User: Which surface of the SOUL heme-binding protein from Candidatus Pelagibacterales does this 86-residue minibinder cover?

Target: MKKFLSIVFLSLIITSNSMSYEEANYEVVKKNEVYEIRKYSDRLAIETDISNEGNSFRKLFNYISGNNTKNEEIKMTTPVTQMEKKGNMTMQFYLPSRFNKENIPSPSNPDVKILNIKGGYYAVIRYSGRASDKNFIKHKSILENELKKDNMIILSPPIKATYDGPFTLPMNRRNEAMFEINIKNKGEI

Starting binder: MPPVYNLELKNGDSAVIDMEKETAVITDKDGTVIAEPKDAPKAIEVLPVPGAPALGSYILERKESDDDDDTLILRDPDDKLLVEAS

Model: It covers a hydrophobic area that includes target Tyr21, Phe57, Phe61, Pro166 and Phe167. Acidic binder residues also pair with target Arg58, Arg130, Lys134 and Arg173. All structures and binding outcomes here are computed, and none is measured. Each step modifies the current lead, the best design so far.

User: What happens with A43V/I59W?

Model: This step is predicted to destabilize the complex. Binder Ala43, in a loop, and Ile59, on a strand, both lie against target Phe57, with Ile59 also meeting target Arg58 and Phe61. Larger side chains may crowd this patch, but the variant has no reliable pose to inspect.

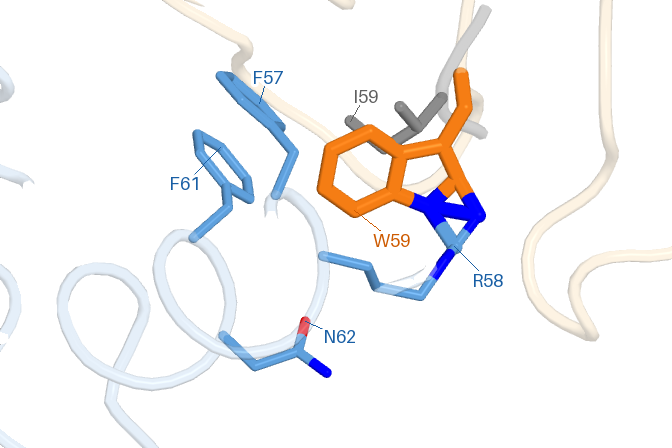
I59W near target Phe57, Arg58 and Phe61, with the old side chain gray, the new one orange and target residues blue. Here and below, any dashes link polar atoms that lie close in one sampled model; the text counts only contacts that most of the models share.

User: And D18R/E45R?

Model: The pair is predicted to be very harmful. Binder Asp18 only grazes target Phe167, while binder Glu45 rests on target Phe61. The variant cannot be placed with confidence. Reversing both strand charges may suit this arginine-rich site poorly.

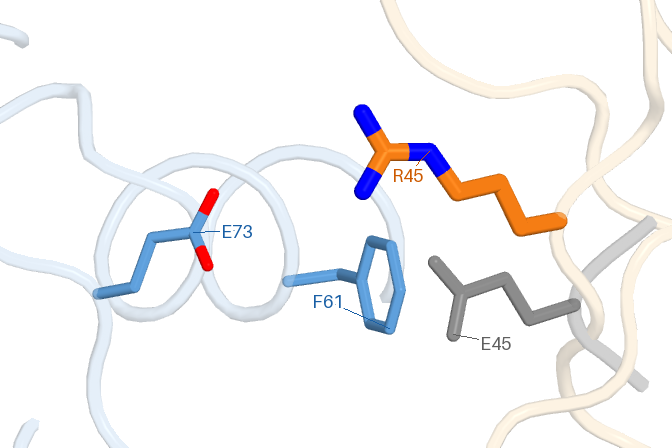
E45R near target Phe61 and Glu73.

User: What about D39L/P41L/E64N?

Model: These replacements are predicted to be harmful. In the current lead, Asp39 makes a backbone hydrogen bond to target Tyr21, Pro41 nestles against target Tyr21, Met76 and Thr78, and Glu64 forms a salt bridge with target Arg173. Losing proline's rigidity could matter, though no dependable pose shows which contacts survive.

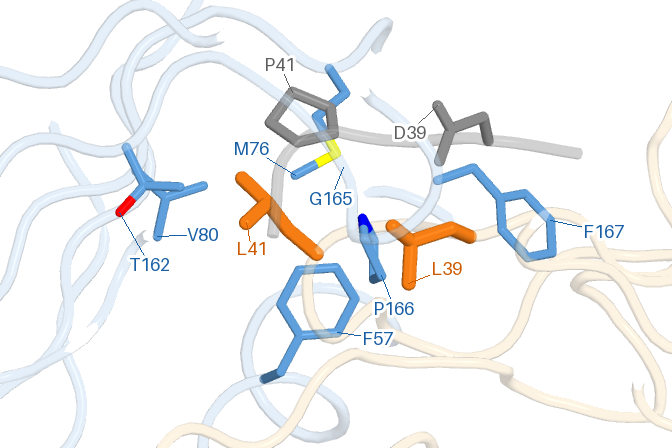
P41L and D39L overlaid on the earlier pose, near target Met76, Val80 and Phe167.

User: How does A43L/D79T fare?

Model: It is predicted to destabilize the complex greatly. Leucine adds bulk where binder Ala43 meets target Phe57, and threonine cannot keep the salt bridge from binder loop residue Asp79 to target Arg58. The new arrangement is uncertain, so the cause stays open.

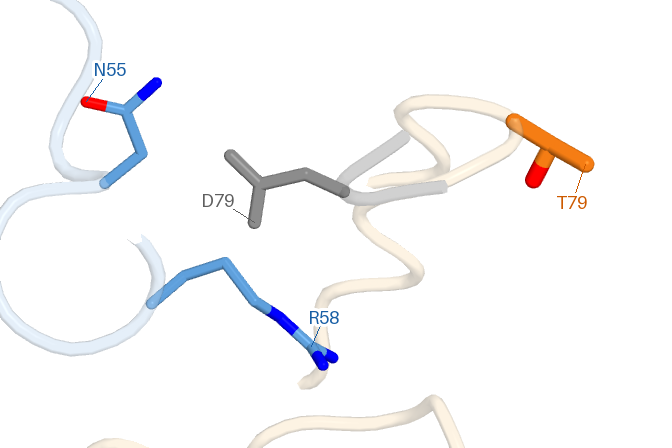
D79T overlaid on the earlier pose, near target Asn55 and Arg58.

User: What does P41F/S57Q/D79Y do?

Model: This combination is predicted to be very harmful. Binder Pro41 sits against target Tyr21, while binder Ser57 and Asp79 engage target Arg58 through a backbone hydrogen bond and a salt bridge, respectively. Aromatic rings may fit these loops badly, although no trustworthy pose confirms that.

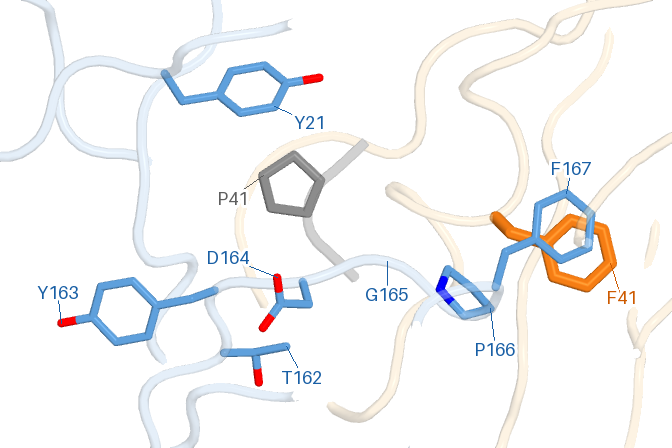
P41F overlaid on the earlier pose, near target Tyr21, Tyr163 and Asp164.

User: And A43G/I44Y?

Model: This step is predicted to stabilize the complex, and it becomes the current lead. The binder shifts. Its residue 43 trades contact with target Phe57 for a backbone-to-backbone hydrogen bond with target Asp164. Binder Ile44 lies on target Pro166 and Phe167, whereas the new tyrosine meets target Phe57 and Met91, leaving binder Glu45 to cover the vacated patch. Aromatic packing and backbone pairing may both contribute.

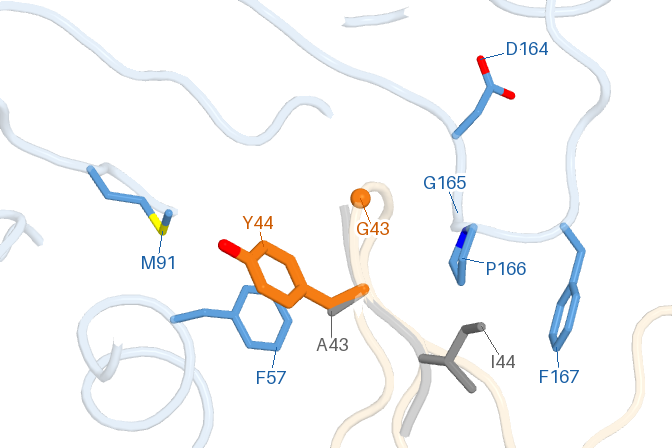
I44Y and A43G near target Phe57, Met91, Asp164 and Phe167.

User: What follows from I59D/P77Y?

Model: It is predicted to destabilize the complex severely. Binder Ile59 leans on target Phe57 and Arg58, and binder Pro77 just brushes that arginine. No clear pose emerges, but burying a carboxylate against phenylalanine is a plausible cost.

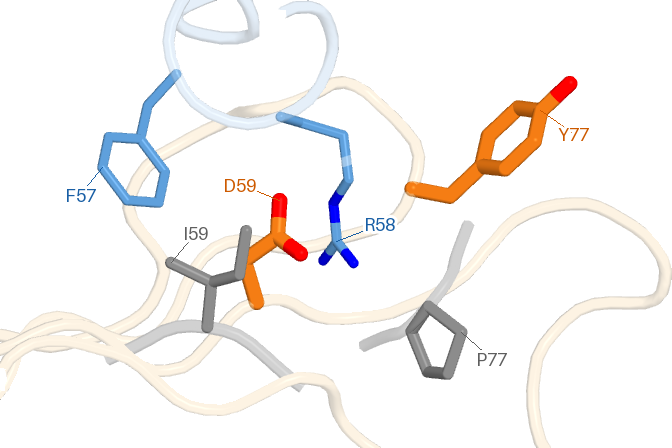
P77Y and I59D overlaid on the earlier pose, near target Phe57 and Arg58.

User: How about M19I/R62Y?

Model: The pair is predicted to be harmful. Binder residue 19 touches target Phe167 either way. Binder Tyr62 stays against target Pro166 but loses arginine's hydrogen bond to that backbone. However, nearby charge repulsion disappears and binder Glu64 gains a salt bridge with target Arg130, so the contacts do not readily explain the result.

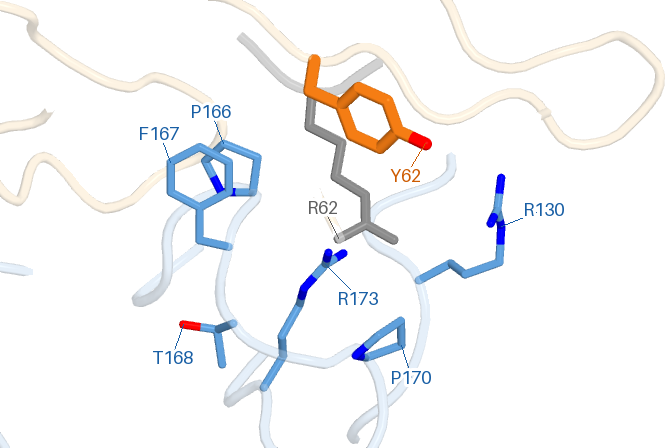
R62Y near target Arg130, Pro166 and Arg173.

User: And I59V/L60R?

Model: These neighboring strand replacements are predicted to be very harmful. Valine shortens the binder side chain facing target Phe57 and Arg58, and arginine puts charge where binder Leu60 meets target Pro166 and Phe167. Both could erode hydrophobic packing, though the variant's placement is unresolved.

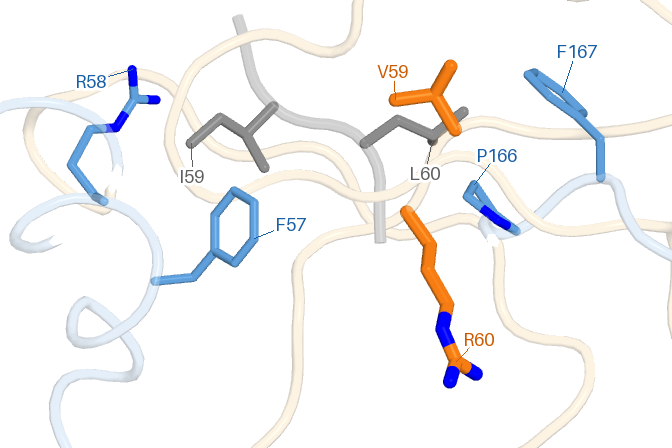
L60R and I59V overlaid on the earlier pose, near target Phe57, Arg58, Pro166 and Phe167.

User: What happens with D39R/K42G/G43M?

Model: Together they are predicted to be helpful, and all carry forward. Binder Arg39 makes a backbone hydrogen bond to target Tyr21, which the aspartate only skims in the preceding lead. Binder Gly42 exchanges lysine's packing around target Tyr21 and Tyr163 for backbone pairing with target Asp164. Binder Met43 keeps its own bond to that backbone and reaches target Ala131, Thr162, Pro166 and Arg173. Glycine may let the loop settle while methionine fills adjacent space.

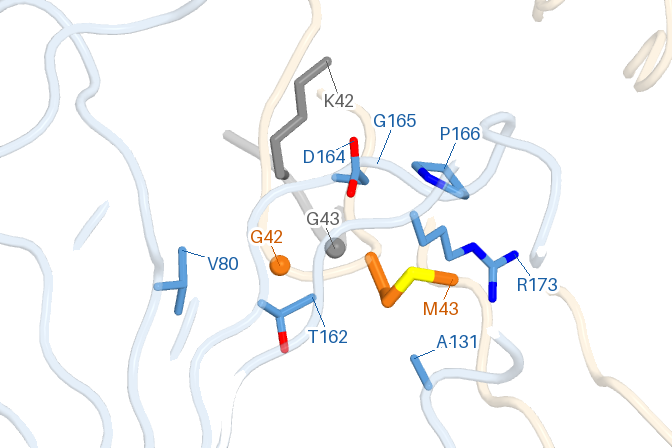
K42G and G43M near target Ala131, Thr162, Asp164 and Arg173.

User: What about P41V/R62P?

Model: This step is predicted to destabilize the complex greatly. The pose moves, and binder Val41 keeps target Tyr21 and Met76 but exchanges target Val80 and Tyr163 for Thr78. Binder Pro62 lacks arginine's hydrogen bond to target Pro166, and binder Met43 loses some packing. Removing a loop proline and putting one in a strand could each distort the backbone.

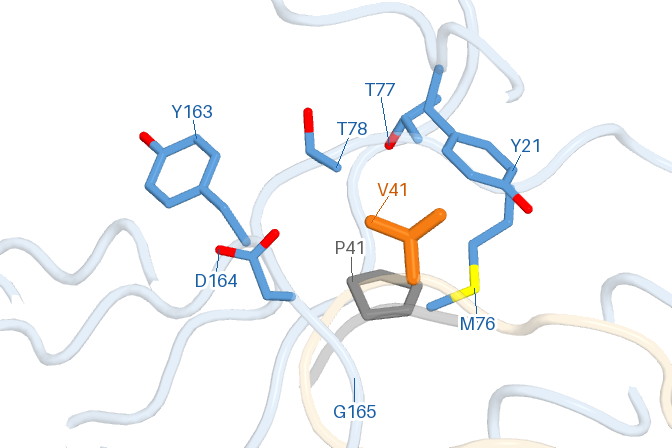
P41V near target Tyr21, Met76, Thr78 and Tyr163.

User: How does M43L/D66Q compare?

Model: It is predicted to be harmful. Binder Leu43 retains the backbone bond to target Asp164, but its packing shrinks to target Ala131. In another binder loop, Gln66 still touches target Lys134 but lacks aspartate's hydrogen bonds to that residue's backbone and to target Ser132. Either leucine's shorter reach or those missing bonds could be responsible.

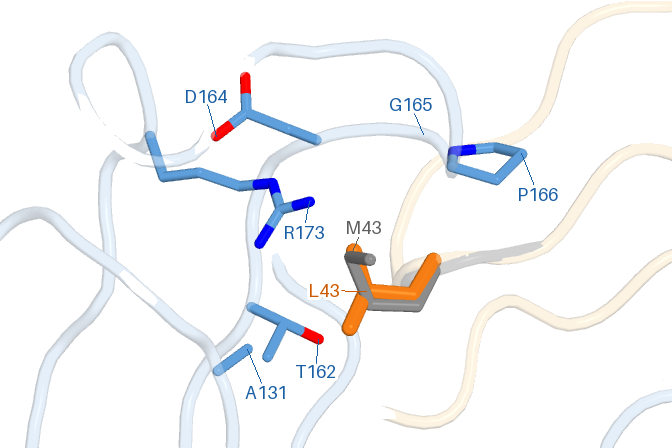
M43L near target Ala131, Thr162, Pro166 and Arg173.

User: And R62V/E64M?

Model: The pair is predicted to be harmless but no real gain, so the current lead stays. Binder Val62 touches target Pro166 without arginine's hydrogen bond. Binder Met64 lies against target Arg130, giving up glutamate's bonds to target Ala131 and Arg173. Relief of repulsion between binder Arg62 and target Arg173, plus new packing, may offset the losses.

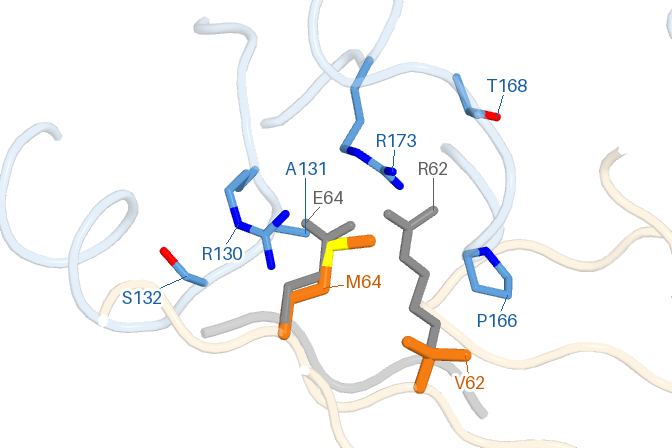
E64M and R62V near target Arg130, Ala131, Pro166 and Arg173.

User: What does R39I/L55H do?

Model: It is predicted to destabilize the complex. Binder Ile39 preserves the backbone bond to target Tyr21 and adds contact with target Asn17. Binder loop residue Leu55 touches target Asn62 and Ser65, while histidine reaches only the former. These small differences offer no clear explanation.

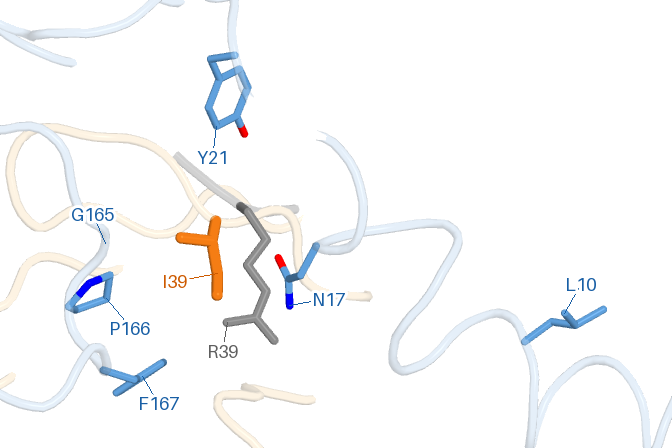
R39I near target Asn17, Tyr21 and Phe167.

User: How about G56K/D79N?

Model: This step is predicted to stabilize the complex and becomes the current lead. Binder loop position 56 has no persistent target contact before or after. Binder Asn79 gives up the salt bridge but still lies against target Arg58, and its hydrogen bond moves from the backbone of target Asn55 to that of Gly54. A neutral amide may suit this polar edge, though lysine could contribute indirectly.

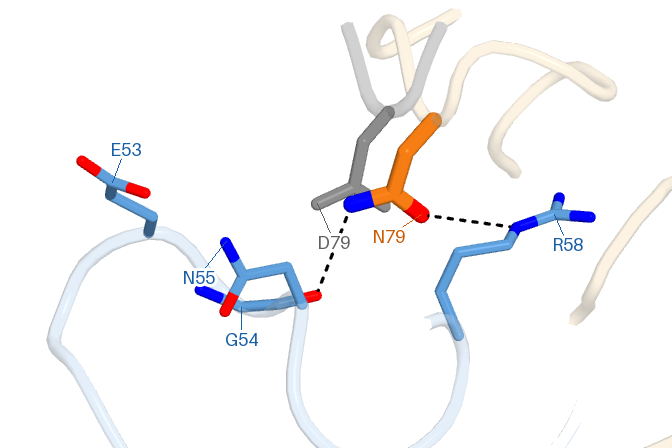
D79N near target Glu53, Gly54, Asn55 and Arg58.

User: And E45Y/L55M?

Model: These replacements are predicted to be harmful. Binder Tyr45 covers target Pro166 and Phe167 as glutamate does, and binder Met55 extends leucine's contacts to target Arg58, Gly66 and Asn67. Meanwhile, binder Ala40 and Met43 lose interactions with target Gly165. The added contact at the rim may come at the expense of the central fit.

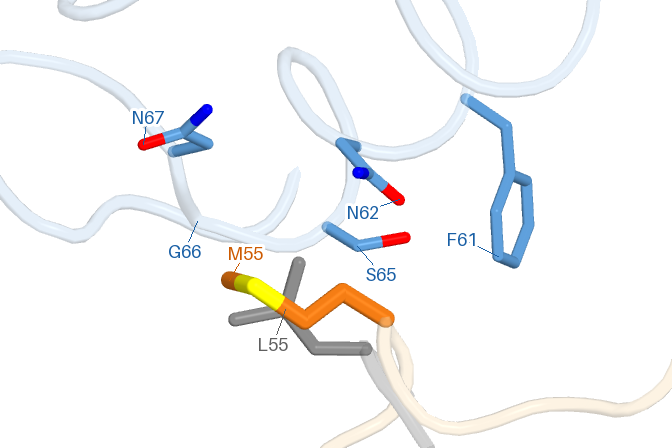
L55M near target Asn62, Ser65, Gly66 and Asn67.

User: What happens with G42Q/Y58F?

Model: The pair is predicted to destabilize the complex severely. Binder Gln42 keeps the backbone bond to target Asp164 and adds contacts with target Val80, Gln82 and Thr162. Binder strand residue 58 hardly reaches target Arg58 in either form. The contacts do not explain the loss, though loop strain without glycine is possible.

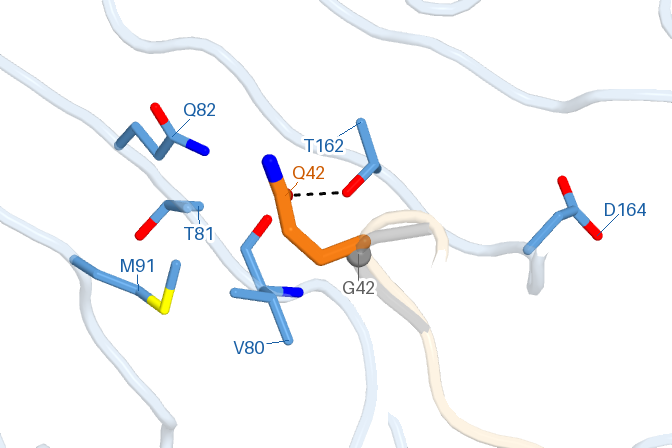
G42Q near target Val80, Gln82, Thr162 and Asp164.

User: What about E45A/L55N?

Model: This step is predicted to be helpful, and both replacements are kept. Binder Ala45 still meets target Pro166 and Phe167, while binder Asn55 gives up leucine's packing and merely grazes target Arg58 and Asn62. Binder Pro37 and Ala40 gain contact with target Phe167 and Phe57, respectively. Removing charge from a hydrophobic patch may help, but neither replacement is assessed alone.

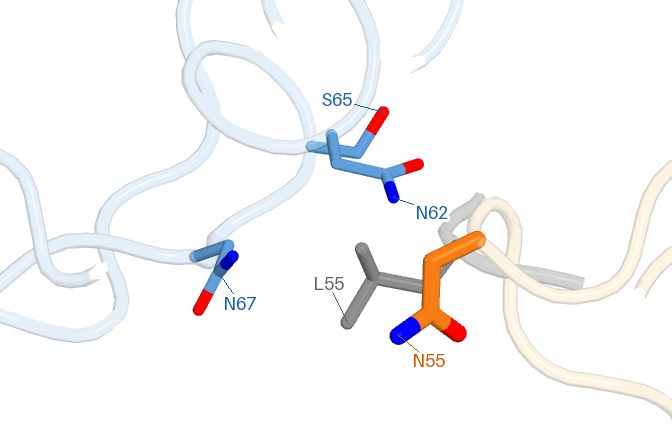
L55N near target Asn62, Ser65 and Asn67.

User: Which design is best overall?

Model: The lead carrying D39R/K42G/A43M/I44Y/E45A/L55N/G56K/D79N. This set is predicted to stabilize the complex greatly relative to the start, with a confidently modelled interface.

Final binder: MPPVYNLELKNGDSAVIDMEKETAVITDKDGTVIAEPKRAPGMYAVLPVPGAPANKSYILERKESDDDDDTLILRDPDNKLLVEAS

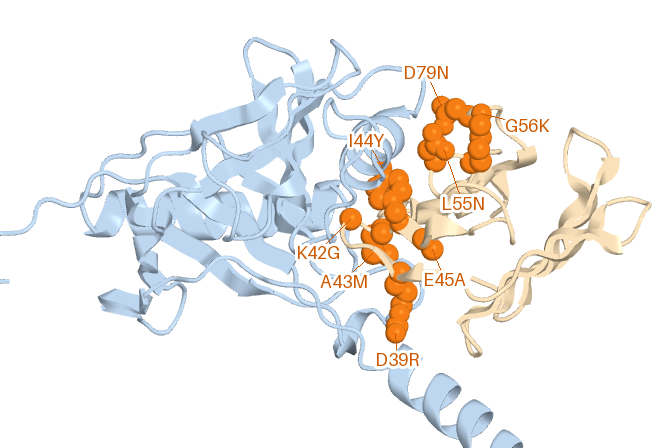
The whole final complex, with the target pale blue, the binder pale orange and side chains that differ from the start as orange spheres.

User: What does this target want from a binder?

Model: The predictions favor a close-fitting binder loop, with Pro41 against target Tyr21 and Met76, Gly42 and Met43 pairing with the backbone of target Asp164, and the flexible methionine reaching toward target Arg173. They also favor aromatic binder Tyr44 and hydrophobic Ile59 on target Phe57, and small binder Ala45 on target Pro166 and Phe167.

At the edges, the favored binder is polar. Its Asn79 meets target Arg58, and its Asp67 and Asp70 pair with target Lys134 and Arg130, although the salt bridges from binder positions 64 and 79 appear dispensable.

Because the replacements come in groups, rules for single positions remain inferences. Within the binder, the predictions discourage replacing Pro41, enlarging Gly42, putting branched side chains at 43, adding charge at 59 or 60, and placing proline at 62. They favor preserving the central fit over simply adding contacts.